Target, anti-sigma factor antagonist from Gammaproteobacteria: MVESFFDKKTECLTIHVKGRFDYSCHKAFKEAFTAVSKVKFYEVNLADVSYLDSSALGMLLLLRDHAGEEKAQIRLVHVNSAVIDILKIANFHRLFDITE

Starting nanobody, numbered sequentially along the chain: QVQLQESGGGLVQPGGSLRLSCAASGFDLGYYFMSWVRQAPGEGREWVSYIENLGPETYYADSVKGRFTIARDNVKNTLYLLMDSLKSDDTAVYYCARSYFAPPDEDWLDEFDVWGQGTQVTVSS

The predicted pose of the binder on its target:
């Protein structure tokens, strides 16, 4: 399940992924960031993710390419140690600011 | 500028081998699903093979399984297709293509956002 919240004061869009972060949520994930314009900061909250696969990595890349204009910044937050290990193996720490 | 450029095609006899290359520029191909797709004369496009983003996992169409090998060199930023035991049915223009997701069984053509220009493979019969 994907939920999102845009804070107009901070210009930050938070996307919260719950449960399986896999291909089944890709349409909802894409809609979360394409429905909002003028976003400066993106936050992806992974606290409630129980499963993450290669499609999840693809969704994160899709967001990054969408936000790849030089003014956008993306943070992955509340990432548990198993997910951090996957992201490090994938070198995603080079692409995203990752916080436990 | 994001680009893909294939090379290595040519004329080969049945049973022969070829190695295709696809040079990527403007992005690191290792972060993406990378595919080979072919188009025979007068036919639609046929998915051939893909390699998963960041992993060694590879997948093949039944028509090429056991004969073709997809590989990636992240240092050279290049995708390869090693084709063995070539048949006349393998005659086609071969394209490499980029996607964010594994190409699905149906409507896979829509998953690719970057395409190369293609390289001709001709297997004489």
């Amino acid at each position: 399940m994907v939920e999102s919240f845009f804070d107009k004061k901070t210009e930050c869009l938070t996307i919260h992924v719950k449960g399986r972060f896999d291909y089944s949520c890709h349409k909802a994930f894409k809609e979360a960031f394409t429905a909002v314009s003028k976003v400066k900061f993106y936050e992806v909250n992974l606290a409630d993710v129980s499963y993450l696969d290669s499609s999840a990595l693809g969704m994160l890349l899709l967001l990054r390419d969408h936000a790849g204009e030089e003014k956008a910044q993306i943070r992955l937050v509340h990432v548990n140690s198993a997910v951090i290990d996957i992201l490090k193996i994938a070198n995603f720490h080079r692409l995203f600011d990752i916080t436990e | 500028q994001v680009q893909l450029q294939e090379s290595g095609g040519g004329l080969v006899q049945p049973g022969g081998s070829l190695r295709l290359s696809c040079a990527a520029s403007g992005f690191d191909l290792g972060y993406y699903f990378m595919s080979w797709v072919r188009q025979a004369p007068g036919e639609g496009r046929e998915w051939v093979s893909y390699i998963e983003n960041l992993g060694p996992e590879t997948y093949y169409a039944d028509s090429v399984k056991g004969r073709f090998t997809i590989a990636r060199d992240n240092v050279k930023n290049t995708l390869y297709l090693l084709m063995d035991s070539l048949k006349s049915d393998d005659t086609a223009v071969y394209y490499c293509a980029r996607s964010y997701f594994a190409p699905p069984d149906e409507d896979w053509l829509d998953e690719f956002d970057v395409w190369g220009q293609g390289t001709q493979v001709t297997v004489s019969s």

All structures and outcomes here are computed predictions, and none comes from an experiment.

## Round 1: D28Y/Y31Q/E52H

D28Y/Y31Q/E52H is expected to hurt badly relative to the starting design. Before the edits, binder Y31 in CDR1 rests against target L61, N91, F92 and L95 and hydrogen-bonds to the N91 backbone. Binder E52 only grazes target S54, and binder D28 has no consistent partner.

The variant cannot be placed reliably, so its contacts are unknown. Losing an aromatic ring from a mostly hydrophobic patch is a plausible cause, though the edits are not separated. The start remains the working design.

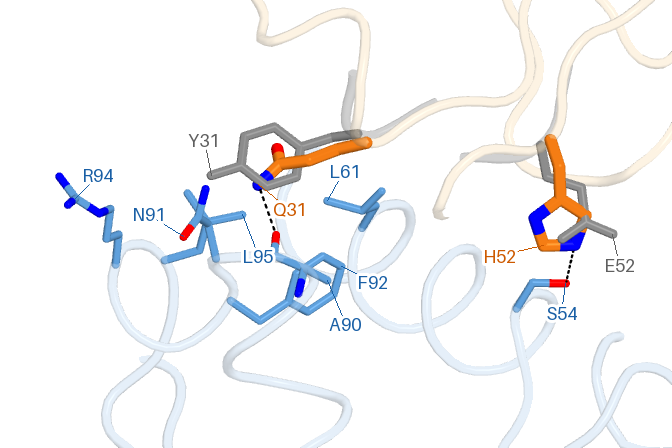
Y31Q/E52H near target S54, L61, N91, F92 and L95, with old side chains in gray, new ones in orange and target residues in blue. Here and below, any dashes link polar atoms that lie close in one sampled model; the text goes by what most predictions agree on, which may be fewer bonds.

## Round 2: F33V/Y100D

The pair F33V/Y100D is computed to be strongly unfavorable. In the working design, F33 in CDR1 leans on target S54, while binder Y100 in CDR3 lies along target L61, L62 and D65 and forms a hydrogen bond with D65.

No dependable pose emerges with both rings gone. Valine has less reach than phenylalanine, and aspartate would bring a negative charge close to target D65 while covering little of the leucines. Either change could be responsible, and neither is kept.

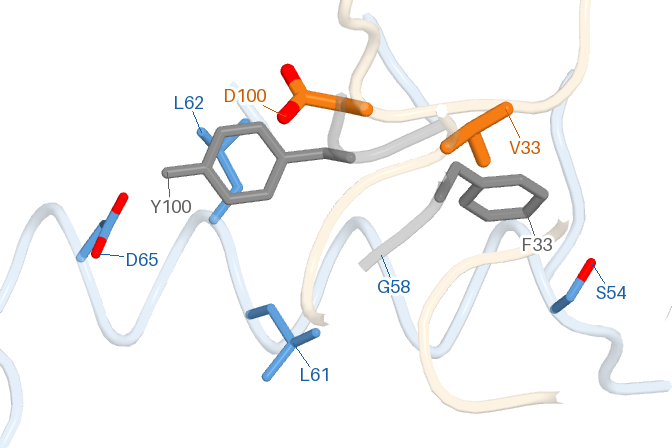
F33V/Y100D with target S54, G58, L61, L62 and D65.

## Round 3: N53D

On its own, N53D is expected to hurt a great deal. Binder N53 in CDR2 hydrogen-bonds to the backbone of target S54. With aspartate there, the nanobody adopts a different pose, in which the new side chain forms a salt bridge with target K30.

The two side chains are similar in size, but aspartate is charged and lacks the amide's hydrogen-bond donor. The original site therefore seems to prefer the neutral amide, and a new salt bridge need not mean a better design. The working design keeps N53.

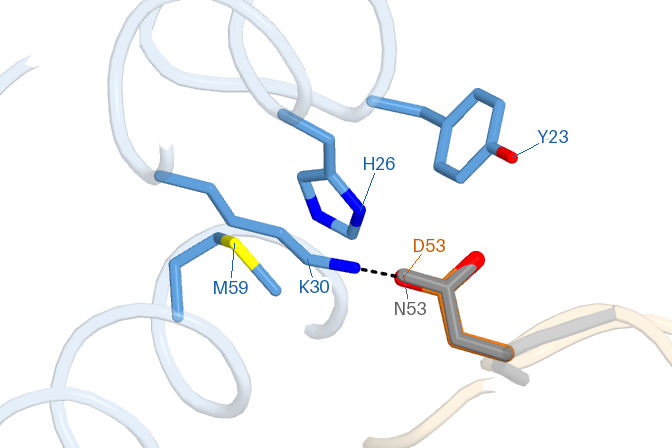
N53D, with the old binder laid onto the new pose beside target Y23, H26, K30 and M59.

## Round 4: L54K/Y100N/E111D

Together, L54K/Y100N/E111D are computed to be highly unfavorable. Binder L54 in CDR2 normally sits against the nonpolar target residues L57, A90 and F92, and binder E111 in CDR3 just brushes target Y23.

The variant's placement is too uncertain to read contacts from. Lysine would put a charge on a greasy surface, and asparagine at binder position 100 is probably too short to cover target L61 and L62 while reaching D65. The share of each edit is unknown, and all are dropped.

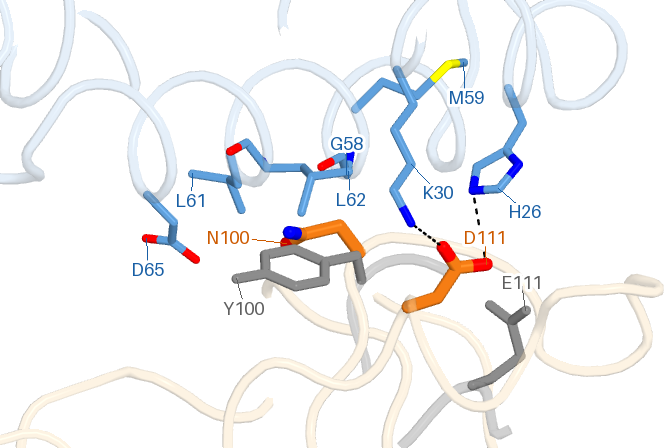
Y100N/E111D with target H26, K30, M59, L61, L62 and D65.

## Round 5: L54I

L54I is expected to help. The binder's leucine touches target L57, A90 and F92, whereas isoleucine keeps L57 and A90 and gives up F92.

Isoleucine preserves the size and hydrophobic character of the position but branches closer to the backbone. That shape may suit the surface or the CDR2 loop better, although the contacts alone do not explain the gain. L54I enters the working design.

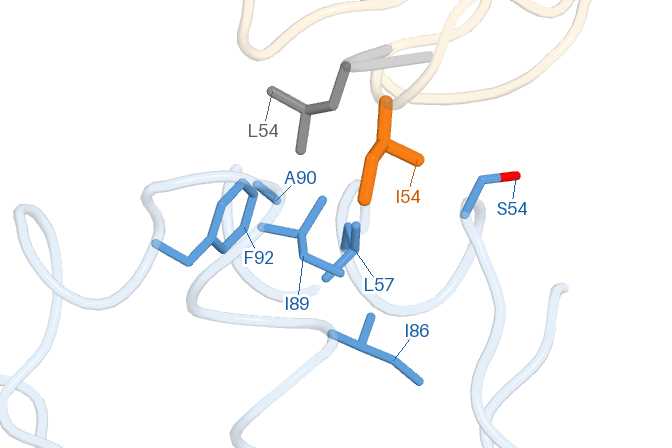
L54I among target S54, L57, I86, I89, A90 and F92.

## Round 6: E52D/A102F

E52D/A102F is computed to be favorable. Where binder E52 only skims target S54, the shorter D52 settles against it. Binder position 102 in CDR3 has no lasting contact with the target as either alanine or phenylalanine.

Neighboring residues adjust. Binder N53 and I54 now also press on target S54, and binder P103 meets target Y23. In exchange, binder I54 leaves target A90 and binder F101 leaves target G58. A closer fit of CDR2 around target S54 may underlie the gain, but neither edit can be credited alone. Both are carried forward.

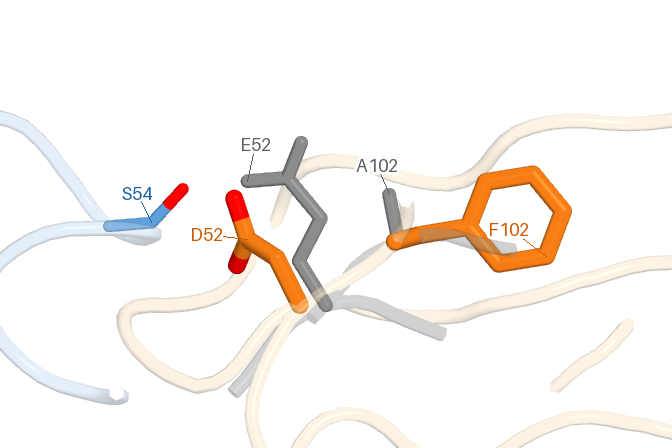
E52D/A102F shown with target S54.

## Round 7: Y32N/P104F

Y32N/P104F is expected to hurt severely. In the working design, Y32 in CDR1 contacts target L61 and hydrogen-bonds to target D65, and binder P104 in CDR3 lies against target Y23.

The prediction yields no trustworthy arrangement for the variant. Asparagine may be unable to span the distance that tyrosine covers, and replacing proline with a bulky ring may alter the shape of CDR3. The working design stays as it is.

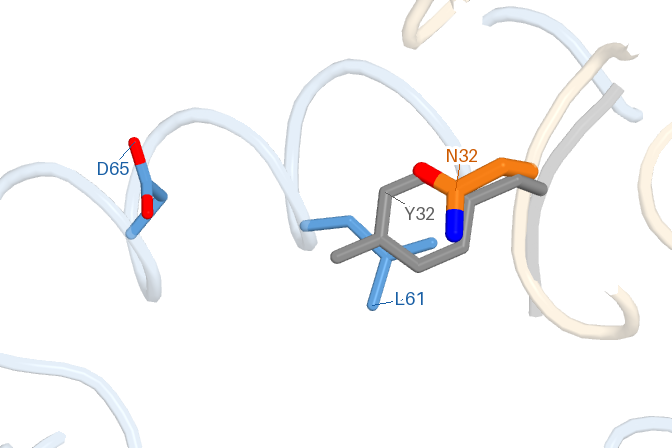
Y32N beside target L61 and D65.

## Round 8: G55D/P103E/W108E

The acidic set G55D/P103E/W108E is expected to help. Binder G55 in CDR2 has no regular partner, but D55 reaches target I89. In CDR3, E103 maintains the contact that proline makes with target Y23, and E108 lightly brushes that tyrosine, where W108 makes no stable contact.

Elsewhere, binder F33 gains target S55 and binder N53 gains target F92. Binder E106 comes against target Y23 as binder P104 leaves it. No salt bridge appears, so the benefit may come from a better seating of the loops more than from charge pairing. All three edits join the working design, with their separate effects unresolved.

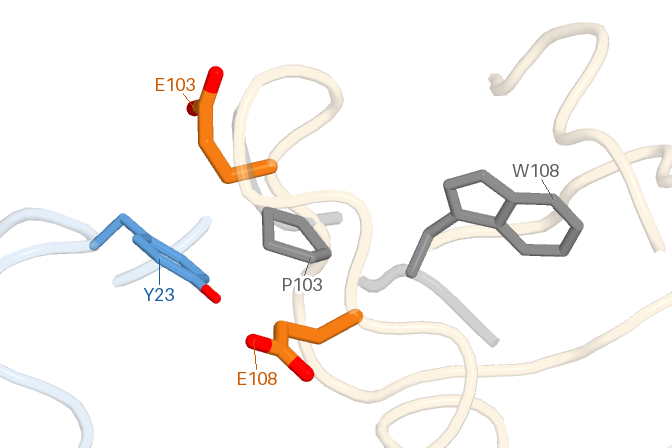
P103E/W108E near target Y23.

## Round 9: Y31W/F33S

Y31W/F33S is computed to be unfavorable by a wide margin. Binder Y31 lies against target N91, F92 and L95. Tryptophan retains only L95 of these, and its hydrogen bond goes to the backbone of target A90 instead of N91. Binder S33 loses the hold that phenylalanine has on target S54 and S55.

Binder N53 also parts from target F92, although binder F101 regains target G58. The larger ring may fit poorly at one position while serine leaves a gap at the other, and this round cannot tell those effects apart. Neither edit is adopted.

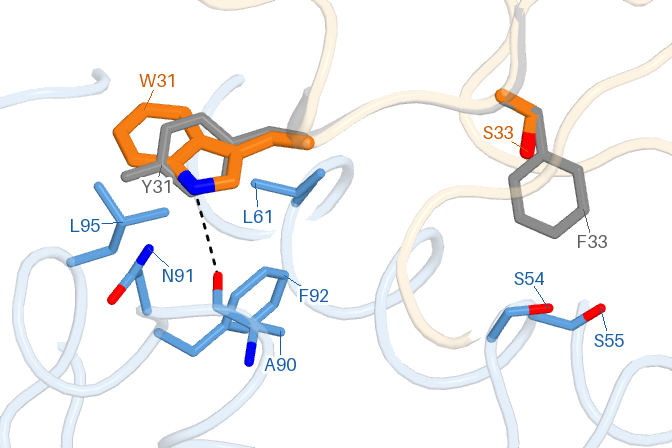
Y31W/F33S with target S54, S55, A90, N91, F92 and L95.

## Round 10: Y32D

The single edit Y32D is expected to hurt greatly. Binder Y32 rests on target L61 in the current working design, and with aspartate in its place the complex has no reliable pose.

The edit removes a ring from a leucine surface and probably sets a negative charge near target D65. Round 7 also puts a small polar residue here, so lost nonpolar coverage is an explanation that fits both variants. Binder Y32 stays.

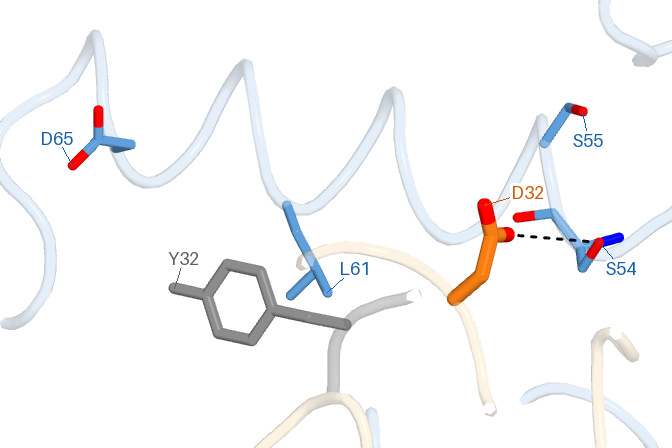
Y32D near target S54, S55, L61 and D65.

## Round 11: I54L/D55G/E103G

I54L/D55G/E103G, which returns two CDR2 positions to their starting residues, is computed to be very unfavorable. Binder L54 touches target S54 and L57 just as I54 does. However, binder G55 no longer reaches target I89, and binder G103 makes only glancing contact with target Y23.

Binder N53 loses target F92, while binder F101 picks up target L62. The glycines remove side-chain contacts and may loosen their loops, and round 5 suggests that the return to leucine could also cost something. The working design is unchanged.

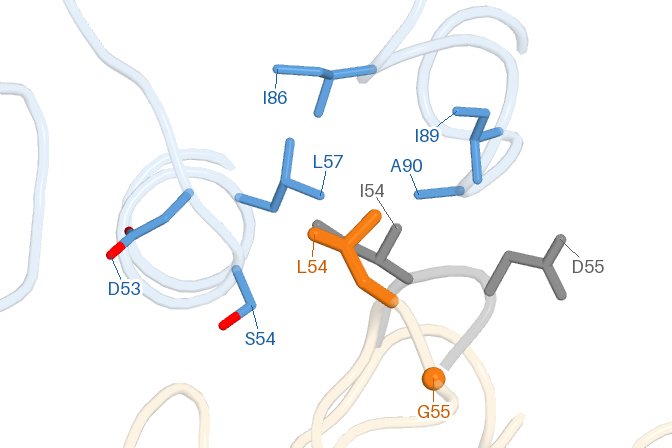
I54L/D55G with target D53, S54, L57, I86, I89 and A90.

## Round 12: N53Y/E106L

Introducing N53Y/E106L is expected to hurt markedly. Binder Y53 keeps the hydrogen bond to the backbone of target S54 and adds one to the backbone of target G58, but it lies against target L57 in place of S54 and F92. Binder L106 contacts target Y23, as the glutamate does.

Binder Y32 also comes away from target L61, which hints that the bulkier residue in CDR2 disturbs neighboring CDR1. The loss of charge in CDR3 could matter too. Despite the added hydrogen bond, the pair is set aside.

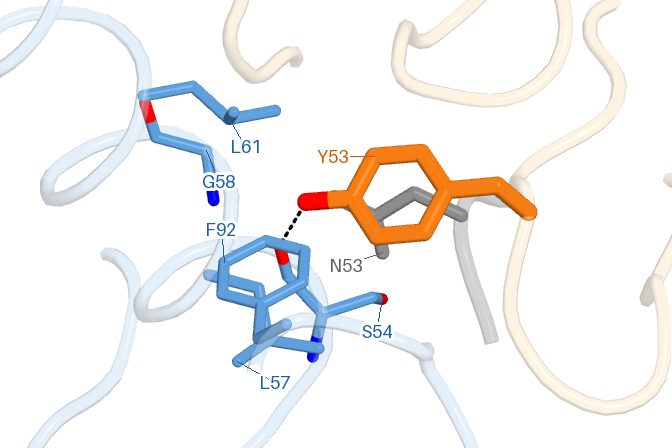
N53Y among target S54, L57, G58, L61 and F92.

## Round 13: Y31H/Y32W

The ring swaps Y31H/Y32W are computed to be strongly unfavorable. Binder H31 preserves the hydrogen bond to the target N91 backbone and still touches target F92 and L95, but it loses tyrosine's close fit against N91. Binder W32 meets target L61, as Y32 does.

Further off, binder D52 gains a hydrogen bond to target S54, binder F101 gains target L62, and binder Y100 loses target G58. These modest shifts do not readily explain so large a penalty. The working design retains both tyrosines.

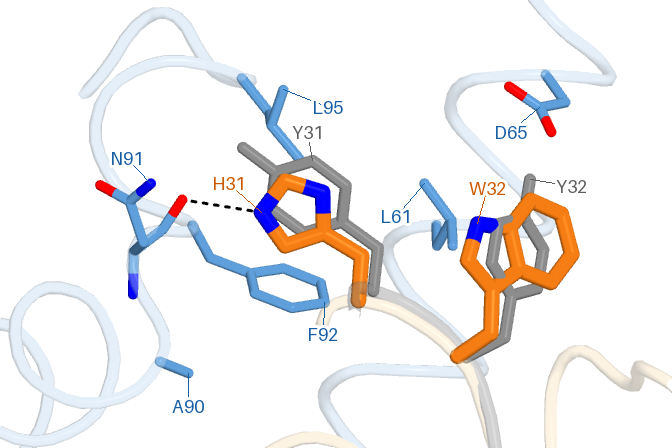
Y31H/Y32W with target L61, D65, N91, F92 and L95.

## Round 14: Y31T

Y31T alone is expected to hurt badly. The binder's tyrosine covers target N91, F92 and L95 and bonds to the N91 backbone. Threonine manages only faint contact with target L61 and F92, and the hydrogen bond disappears.

Both side chains carry a hydroxyl, so the difference probably lies in reach and ring surface. The glutamine, tryptophan and histidine variants are consistent with a need for tyrosine's particular shape, though each comes with other edits. Binder Y31 is kept.

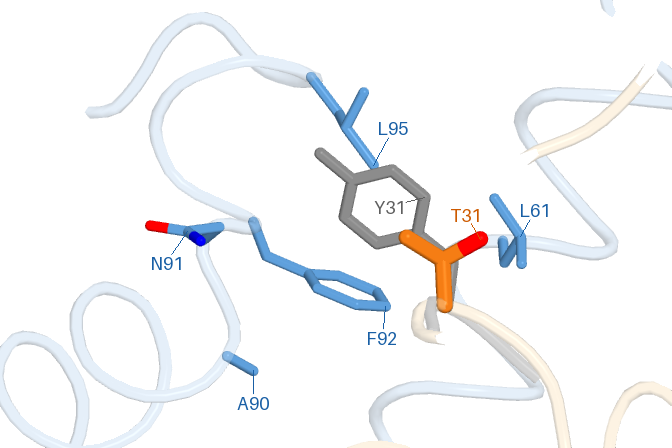
Y31T beside target L61, A90, N91, F92 and L95.

## Round 15: D55N/F102L

The combination D55N/F102L is computed to be highly unfavorable. Binder D55 sits against target I89, which N55 hardly reaches. Binder F102 grazes target Y23, and L102 is similarly peripheral, skimming target Y23 and S55.

Binder N53 loses target F92 and binder E106 loses target Y23, while binder F101 gains target L62. As in round 11, replacing binder D55 coincides with less contact at target I89 and F92. The aspartate may help position CDR2, but neither round isolates it. Both edits are discarded.

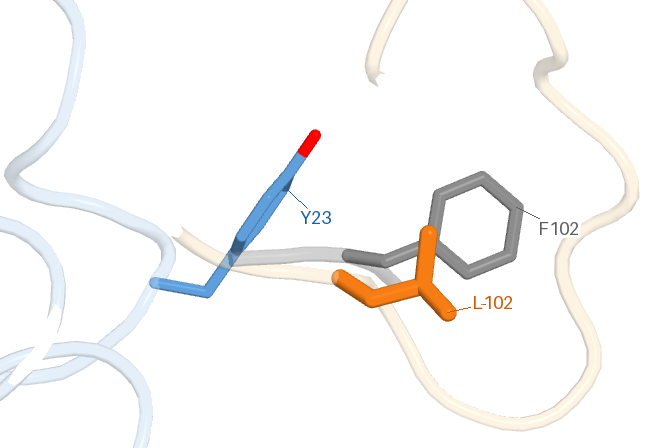
F102L near target Y23.

## Round 16: F33S

By itself, F33S is expected to hurt severely. Binder F33 covers target S54 and S55, whereas serine makes no persistent contact. Binder N53 also loses its hydrogen bond to the target S54 backbone, along with its contacts to target S54 and F92. Binder F101 gains target G58, which does not compensate.

The ring thus appears to support the neighboring CDR2 contacts as well as its own. This edit could be enough to explain round 9, leaving the effect of Y31W alone unknown. The working design keeps F33.

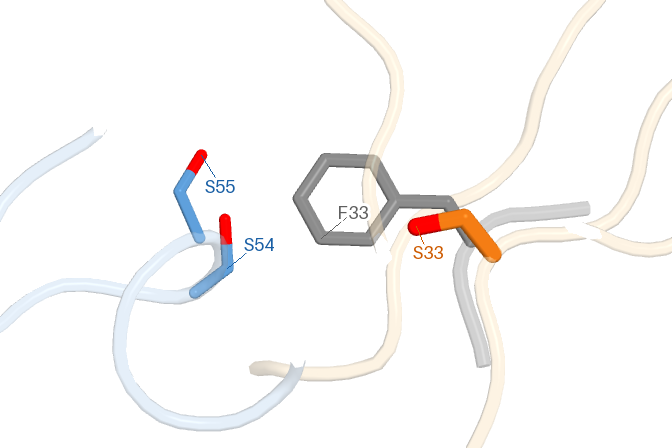
F33S with target S54 and S55.

## The final design

The best variant in the series is the working design from round 8, which carries E52D/L54I/G55D/A102F/P103E/W108E. It is computed to be far more favorable than the start, and its interface is predicted with confidence.

Final sequence: QVQLQESGGGLVQPGGSLRLSCAASGFDLGYYFMSWVRQAPGEGREWVSYIDNIDPETYYADSVKGRFTIARDNVKNTLYLLMDSLKSDDTAVYYCARSYFFEPDEDELDEFDVWGQGTQVTVSS

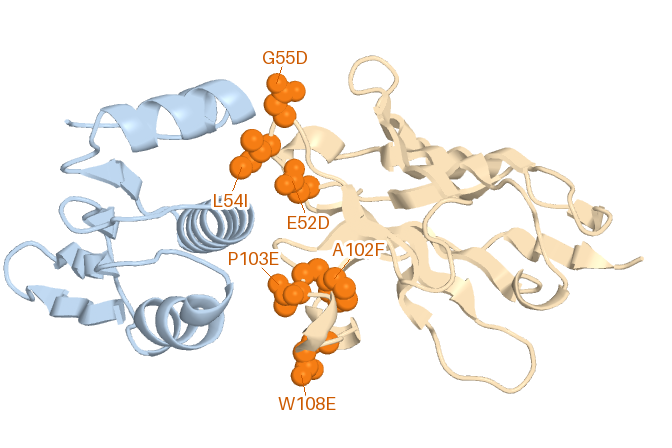
The whole final complex, with the target in pale blue, the binder in pale orange and the side chains that differ from the start as orange spheres.

## What this target wants from a binder

The predictions favor aromatic side chains laid across this largely helical site. Binder Y31 covers target N91, F92 and L95 and bonds to the N91 backbone, binder Y32 rests on target L61, and binder F33 covers target S54 and S55. Single edits support each of these. In CDR3, binder Y100 spans target G58, L61, L62 and D65 and hydrogen-bonds to D65, although it is only varied alongside other edits. Binder F101 contacts target Y23, H26, S55 and M59 and is never varied.

In CDR2, the predictions favor a neutral asparagine at binder position 53, bonded to the target S54 backbone, and isoleucine over leucine at binder position 54, against target S54 and L57. Grouped edits also point to binder D52 next to target S54 and binder D55 next to target I89. Binder E103, E106 and E111 gather around target Y23, with E111 forming a hydrogen bond, but their individual value is untested.

The predictions weigh against small polar replacements for the CDR1 rings and against aspartate at binder position 53. With less certainty, they disfavor other rings at binder positions 31 and 32, bulk at 53, lysine at 54 and short polar residues at 100. An added salt bridge or hydrogen bond is not expected to help when it comes at the cost of the surrounding fit.